# Designing a minibinder for a Paenibacillus cupin domain protein

An arginine stands out at the edge of this site, a positive charge on a short helix beside strands rich in phenylalanine, leucine and valine. The target is a cupin domain-containing protein from Paenibacillus, and the binder is an 83-residue minibinder that meets it with two helices. All structures and binding effects described here come from computer prediction rather than measurement.

Target sequence: MNFKLMDLRNHLNELKEVEKNAYYEFLKVSSMSVGLYKLNKGELDKQKPHTEDEVYFIIEGEASFQNGDTITQISKGDVLFVEAHKDHRFFNITEDLTTLVFFSPAEHANK

Starting binder sequence: QSKEELLRRLRSRLEEAESIVRALERSAEEEEREREGEGESEAAEAEREEFREDQELFMAAFEAYIAILRRQIREVLREIAQQ

At the start, the binder's first helix runs past the target's Ser31, Val29 and Lys4. Its second helix lays Phe58, Ala61, Phe62 and Tyr65 across the hydrophobic surface, while its Asp54 forms a salt bridge with that arginine, the target's Arg9. Each round changes the working design, meaning the best binder so far.

## The polar rim

Round 1 combines E16D and F51V, and predicted affinity stays about level. The binder's shorter Asp16 keeps the contact with target Val29 and a hydrogen bond to Ser31, but loses the bond to that serine's backbone. Binder Phe51 rests against target Lys4, whereas the smaller valine finds no lasting partner. Neither change is kept.

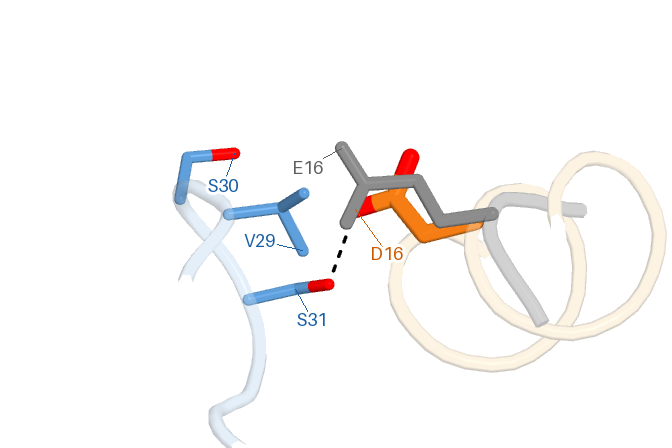
E16D beside target Val29, Ser30 and Ser31, with the old side chain in gray, the new one in orange and target residues in blue. Here and below, any dashes link polar atoms that lie close in one sampled model; the discussion ignores those that don't recur across predictions.

In round 2, E50S leaves computed binding essentially unchanged. The binder's Glu50 only grazes target Met6, while serine hydrogen-bonds to target Arg9. The new bond brings no clear benefit by itself, and the working design stays as it is.

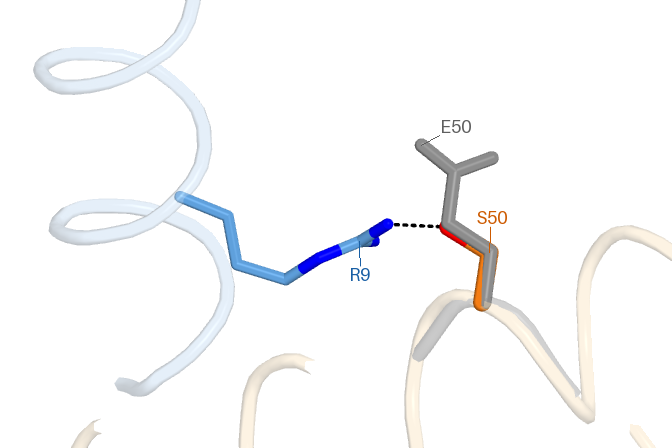
E50S near target Arg9, with the old binder laid onto the new pose.

Round 3 tries E31Y, with little effect on predicted affinity. The binder gives up Glu31's salt bridge to target Lys4, and the tyrosine leans on target Met6. As the binder resettles, its Glu30 pairs with Lys4 and its Glu50 with Arg9, but its Phe58 leaves target Phe3. Gains and losses seem to cancel, and the change is dropped.

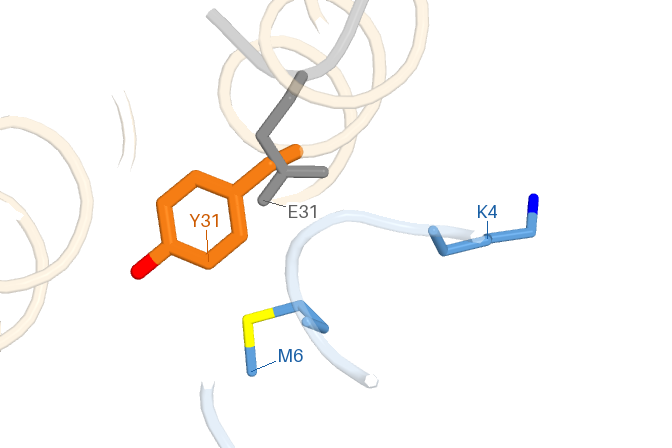
E31Y with target Lys4 and Met6.

## The hydrophobic face and its borders

With A64M in round 4, computed binding goes down. Binder Ala64, on the second helix, already touches target Val79, and methionine reaches no additional partner. On the first helix, Glu16 loses a hydrogen bond to target Ser31, although Arg13 gains one to its backbone. The long side chain may fit poorly where the helix lies close to the strands, and alanine stays.

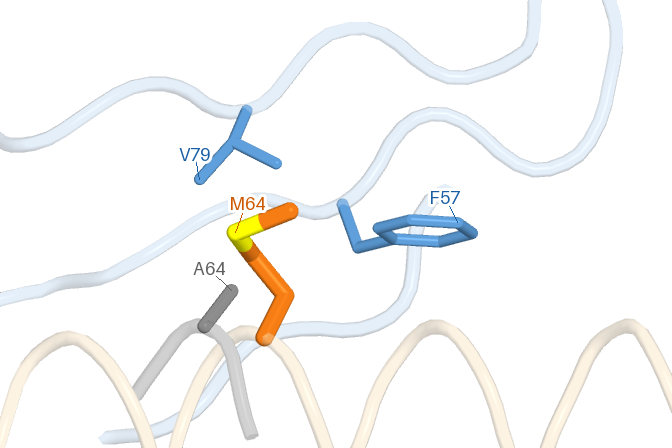
A64M next to target Phe57 and Val79.

Round 5 brings together E31D, F58I and A64L, and predicted affinity falls sharply. The model cannot place this binder reliably, so only the old contacts are known. The changes remove the ring of binder Phe58 from among target Phe3, Leu5, Leu8, Phe26 and Leu100, shorten the acid paired with target Lys4, and add bulk against target Val79. Losing the ring is a plausible cause, but the effects cannot be separated. All are discarded.

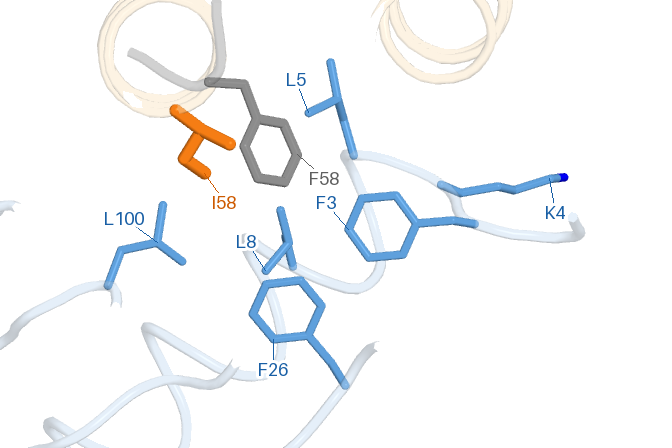
F58I among target Phe3, Lys4, Leu5, Leu8, Phe26 and Leu100.

Round 6 makes A23V, E50S and L57I, and predicted affinity rises. Binder Ala23 hardly reaches target Met1, whereas valine sits against target Phe3. Ser50 again bonds to target Arg9. Binder Ile57 keeps target Ile59 but lacks leucine's contacts with target Phe57 and Lys76. The binder also moves, bringing its Ile20 onto Phe3 and breaking the salt bridge from its Glu31 to Lys4.

Better hydrophobic cover of Phe3 may contribute, though no single change can be credited, and E50S alone was neutral. All three enter the working design.

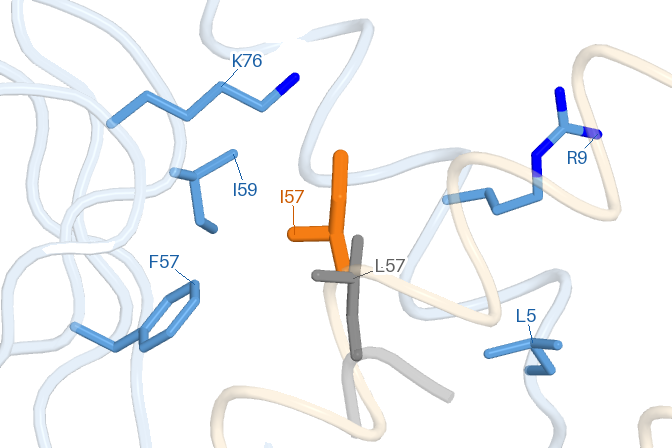
L57I with target Leu5, Arg9, Phe57, Ile59 and Lys76.

In round 7, D54H and A64P send computed binding far down. No dependable model of the complex emerges. Histidine removes the negative charge that binder Asp54 offers target Arg9, and proline, which cannot donate a backbone hydrogen bond, is likely to distort the second helix. Either could account for the result, and neither is retained.

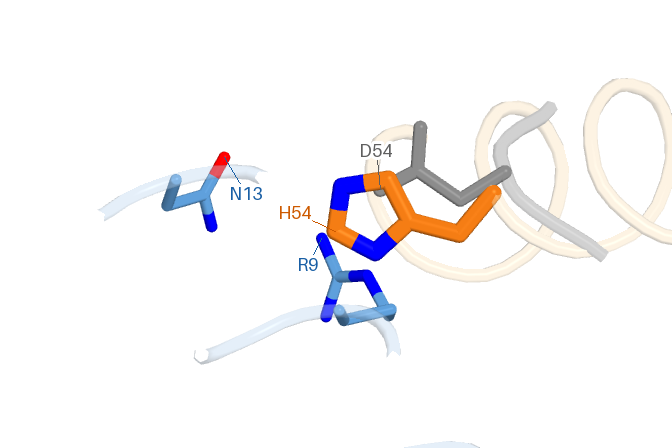
D54H near target Arg9 and Asn13, with the variant laid onto the earlier design's pose.

Predicted affinity holds roughly steady with A61G in round 8. The methyl group of binder Ala61 nestles against target Phe57, Leu100 and Phe102, which glycine only brushes. The binder slides, so that its Ile20 and Val23 leave target Phe3 for Val29 and Met1, respectively. These substitute contacts may offset the loss. Alanine remains.

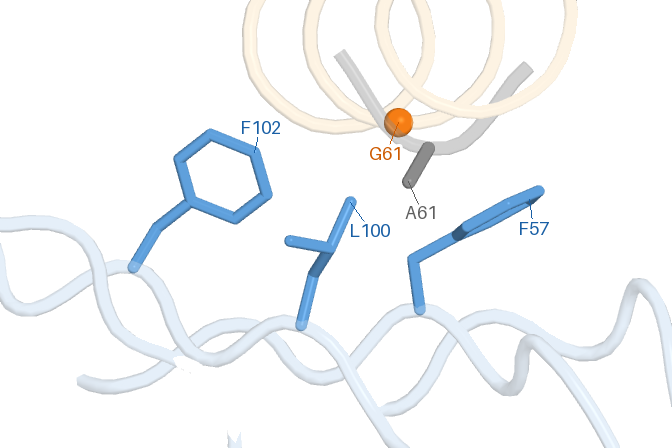
A61G over target Phe57, Leu100 and Phe102.

## The loop around target Ser31

Round 9 tests E16D alone, and computed binding goes up. Binder Glu16 touches target Val29 and hydrogen-bonds to Ser30 and Ser31. Aspartate retains Val29 and one bond to Ser31, and adds contact with target Met32. The shorter acid may fit this loop more snugly, even with fewer hydrogen bonds. Its neutral showing in round 1 came alongside F51V and on an earlier design, so context may matter. Asp16 is carried forward.

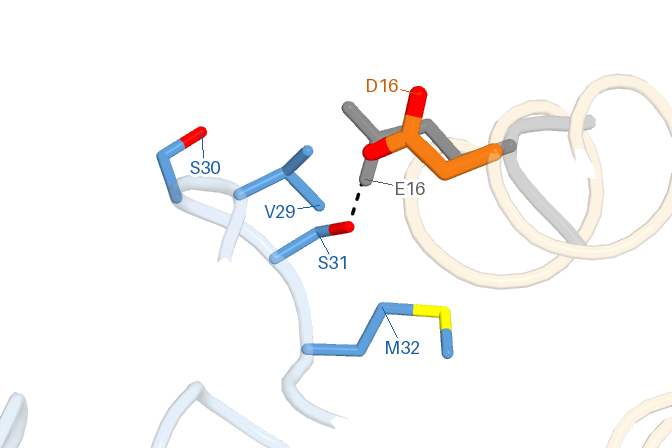
E16D against target Val29, Ser30, Ser31 and Met32.

S12H, in round 10, makes no appreciable difference to predicted affinity. Binder Ser12 sits at the fringe of target Ser31, and histidine makes fuller contact with it. Meanwhile binder Ser27 gains contact with target Leu5, and Asp16 loses target Met32. This edge position appears to tolerate a ring without rewarding it, and serine stays.

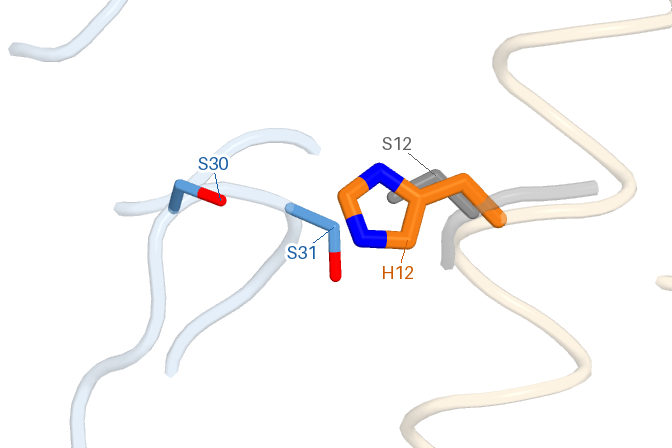
S12H beside target Ser30 and Ser31.

## The target's Leu5 to Leu12 helix and the neighboring surface

Round 11 introduces A17E, I57T and F58V, and computed binding drops steeply. The binder's position becomes too uncertain to read new contacts. In the working design, Phe58 lies along target Leu5, Leu8, Arg9 and Leu12, a span valine is unlikely to cover. Threonine puts a hydroxyl by target Ile59, and glutamate puts a charge near target Met32. Each could weaken hydrophobic packing, and the set is rejected.

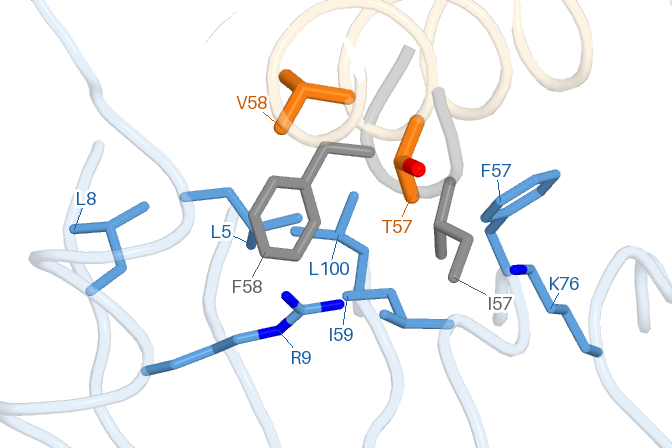
F58V and I57T with target Leu5, Leu8, Arg9, Phe57, Ile59, Lys76 and Leu100.

Predicted affinity falls a long way with D54F in round 12. The new ring touches target Leu5, Leu8, Arg9 and Leu12, but the salt bridge from binder Asp54 to Arg9 is gone, and binder Phe51 also loses hold of that arginine. Because this change comes alone, it suggests that pairing the charge matters more here than extra hydrophobic contact, which also fits round 7. Asp54 stays.

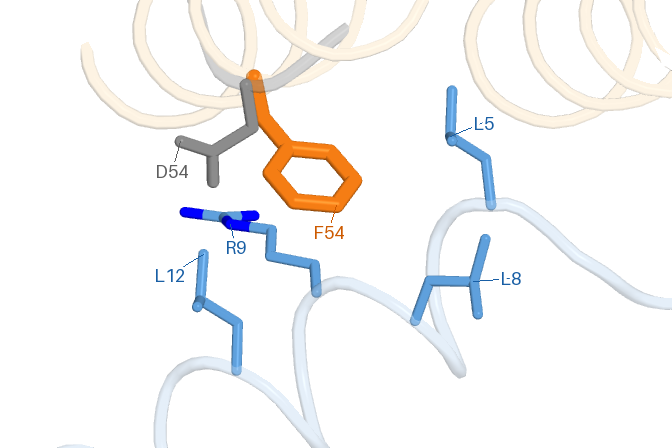
D54F against target Leu5, Leu8, Arg9 and Leu12.

Round 13 pairs A17W with F51I, and computed binding goes down heavily. Where binder Ala17 just reaches target Met32, tryptophan spreads over Leu27, Met32, Val34 and Phe102. However, the binder's Arg13 loses contact with target Ser31, and its Asp16 with Val29 and Met32, as if the bulky ring props the helix away from the loop. Ile51 keeps target Met6 and Arg9 but loses phenylalanine's contact with Leu5. Either change may be costly, and both are dropped.

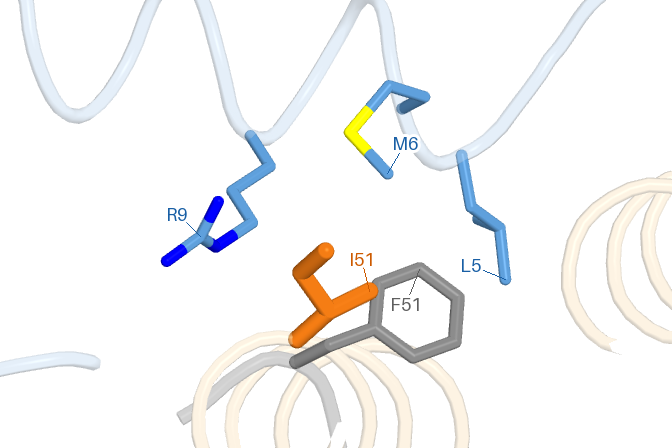
F51I with target Leu5, Met6 and Arg9.

In round 14, A28M lowers predicted affinity. Binder Ala28, on the first helix, lies just within reach of target Leu5, and methionine makes no consistent contact with the target. Elsewhere binder Phe58 loses target Arg9 and Ala61 loses target Leu100. The contacts do not show how the change causes this. It is not adopted.

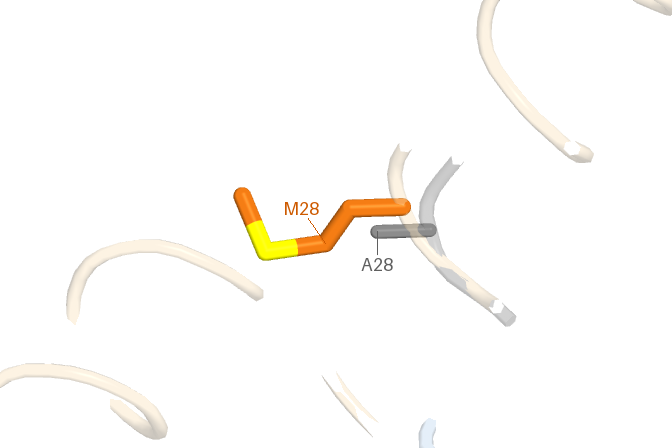
A28M with the old binder laid onto the new pose and no target residue close enough to be drawn.

## The strands and loops around target Val55 and Ser104

Round 15 applies R13N, S27L and I68M, and computed binding goes down by a wide margin. Binder Arg13 lies against target Ser31 and Ser104, whereas asparagine offers only a hydrogen bond to Ser104. Leucine cannot make binder Ser27's hydrogen bond to the backbone of target Leu5, and it loses Lys4 too. Met68 extends from target Val55 to Val79 and Phe81, but the binder shifts and its Ile20 and Val23 come off Phe3. The cause cannot be pinned on one change, and none is kept.

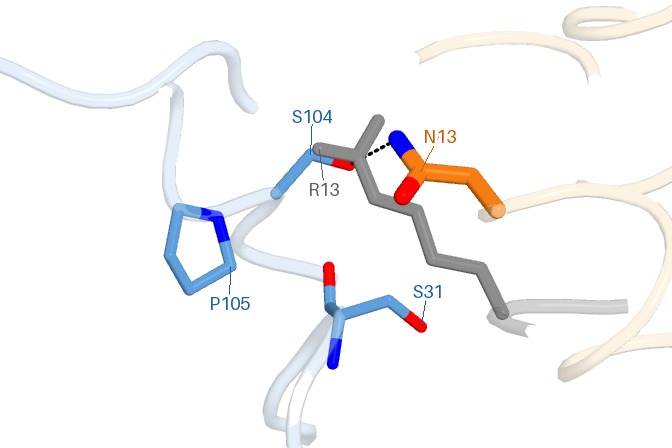
R13N near target Ser31, Ser104 and Pro105.

With Q1M and A17V in round 16, predicted affinity rises. Binder Gln1 has no regular partner, while methionine rests on target Glu107, which binder Leu6 now touches too. Val17 makes fuller contact with target Met32 than alanine does, and binder Arg13 gains Met32 and a hydrogen bond to the Ser31 backbone. Binder Asp16, Ile20 and Tyr65 give up Met32 in exchange. Valine may fill this space without tryptophan's bulk or glutamate's charge, though its share of the gain is unknown. Both changes join the working design.

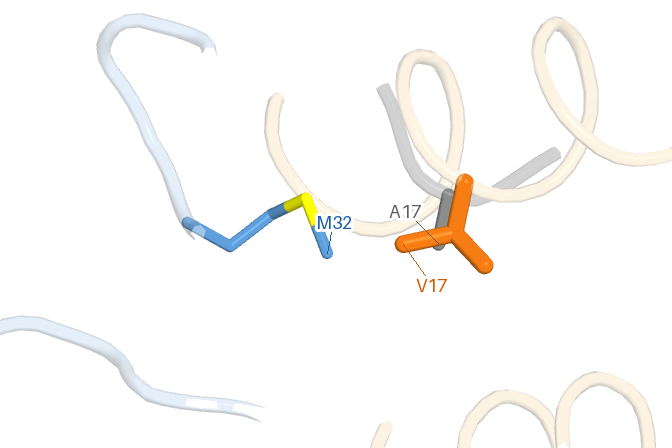
A17V against target Met32.

Round 17 tries I68L, and computed binding goes down. Binder Ile68 touches target Val55, and leucine keeps that contact while adding Phe81. Binder Ile20 also regains target Met32, so the contacts do not explain the decline. Isoleucine stays.

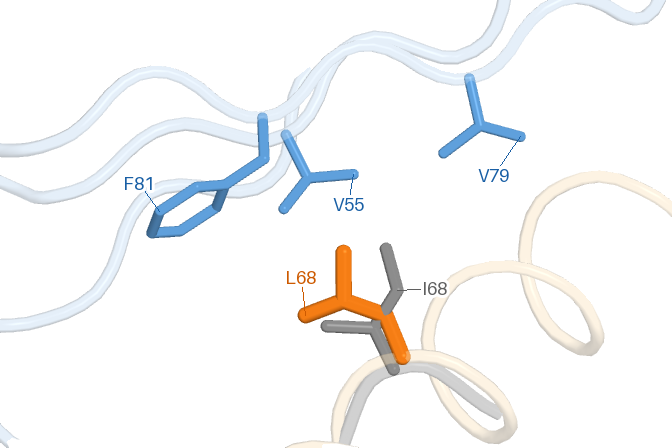
I68L with target Val55, Val79 and Phe81.

## What the target wants from a binder

The best design is the one from round 16, carrying Q1M, E16D, A17V, A23V, E50S and L57I. Its predicted affinity is far higher than that of the starting binder, and its interface is modelled with confidence.

Final binder sequence: MSKEELLRRLRSRLEDVESIVRVLERSAEEEEREREGEGESEAAEAERESFREDQEIFMAAFEAYIAILRRQIREVLREIAQQ

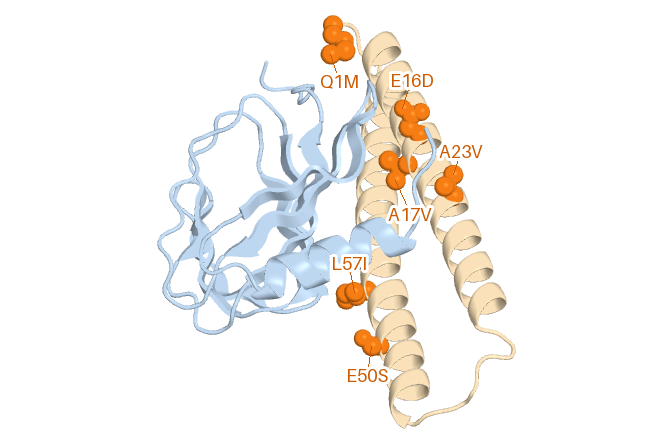
The whole final complex, with the target in pale blue, the binder in pale orange and side chains that differ from the start as orange spheres.

The predictions favor an acid at binder position 54 to pair with target Arg9, supported in the final model by binder Glu47 and Ser50. Around it, the aromatic rings of binder Phe51 and Phe58 cover the target's short helix. Over the strands, small side chains at binder positions 61 and 64 lie close to target Phe57, and Ile68 meets target Val55. Binder Phe62 and Tyr65 cover target Phe102, although neither was varied.

On the first helix, the predictions favor a short acid at position 16 by target Ser31. The best design also has modest hydrophobic side chains at 17, 20 and 23 facing target Met32 and Phe3, with Arg13 reaching target Glu107 and Ser27 bonding to the Leu5 backbone. Evidence for these comes from combined changes or modelled contacts alone.

The clearest things to avoid are a hydrophobic ring in place of Asp54, methionine at 28 or 64, and leucine at 68. Shrinking Phe58 and putting a charged or very large residue at 17 are also suspect, though tested only in combination. Across this site, the predictions favor matched charge and side-chain shape over simply touching more of the target.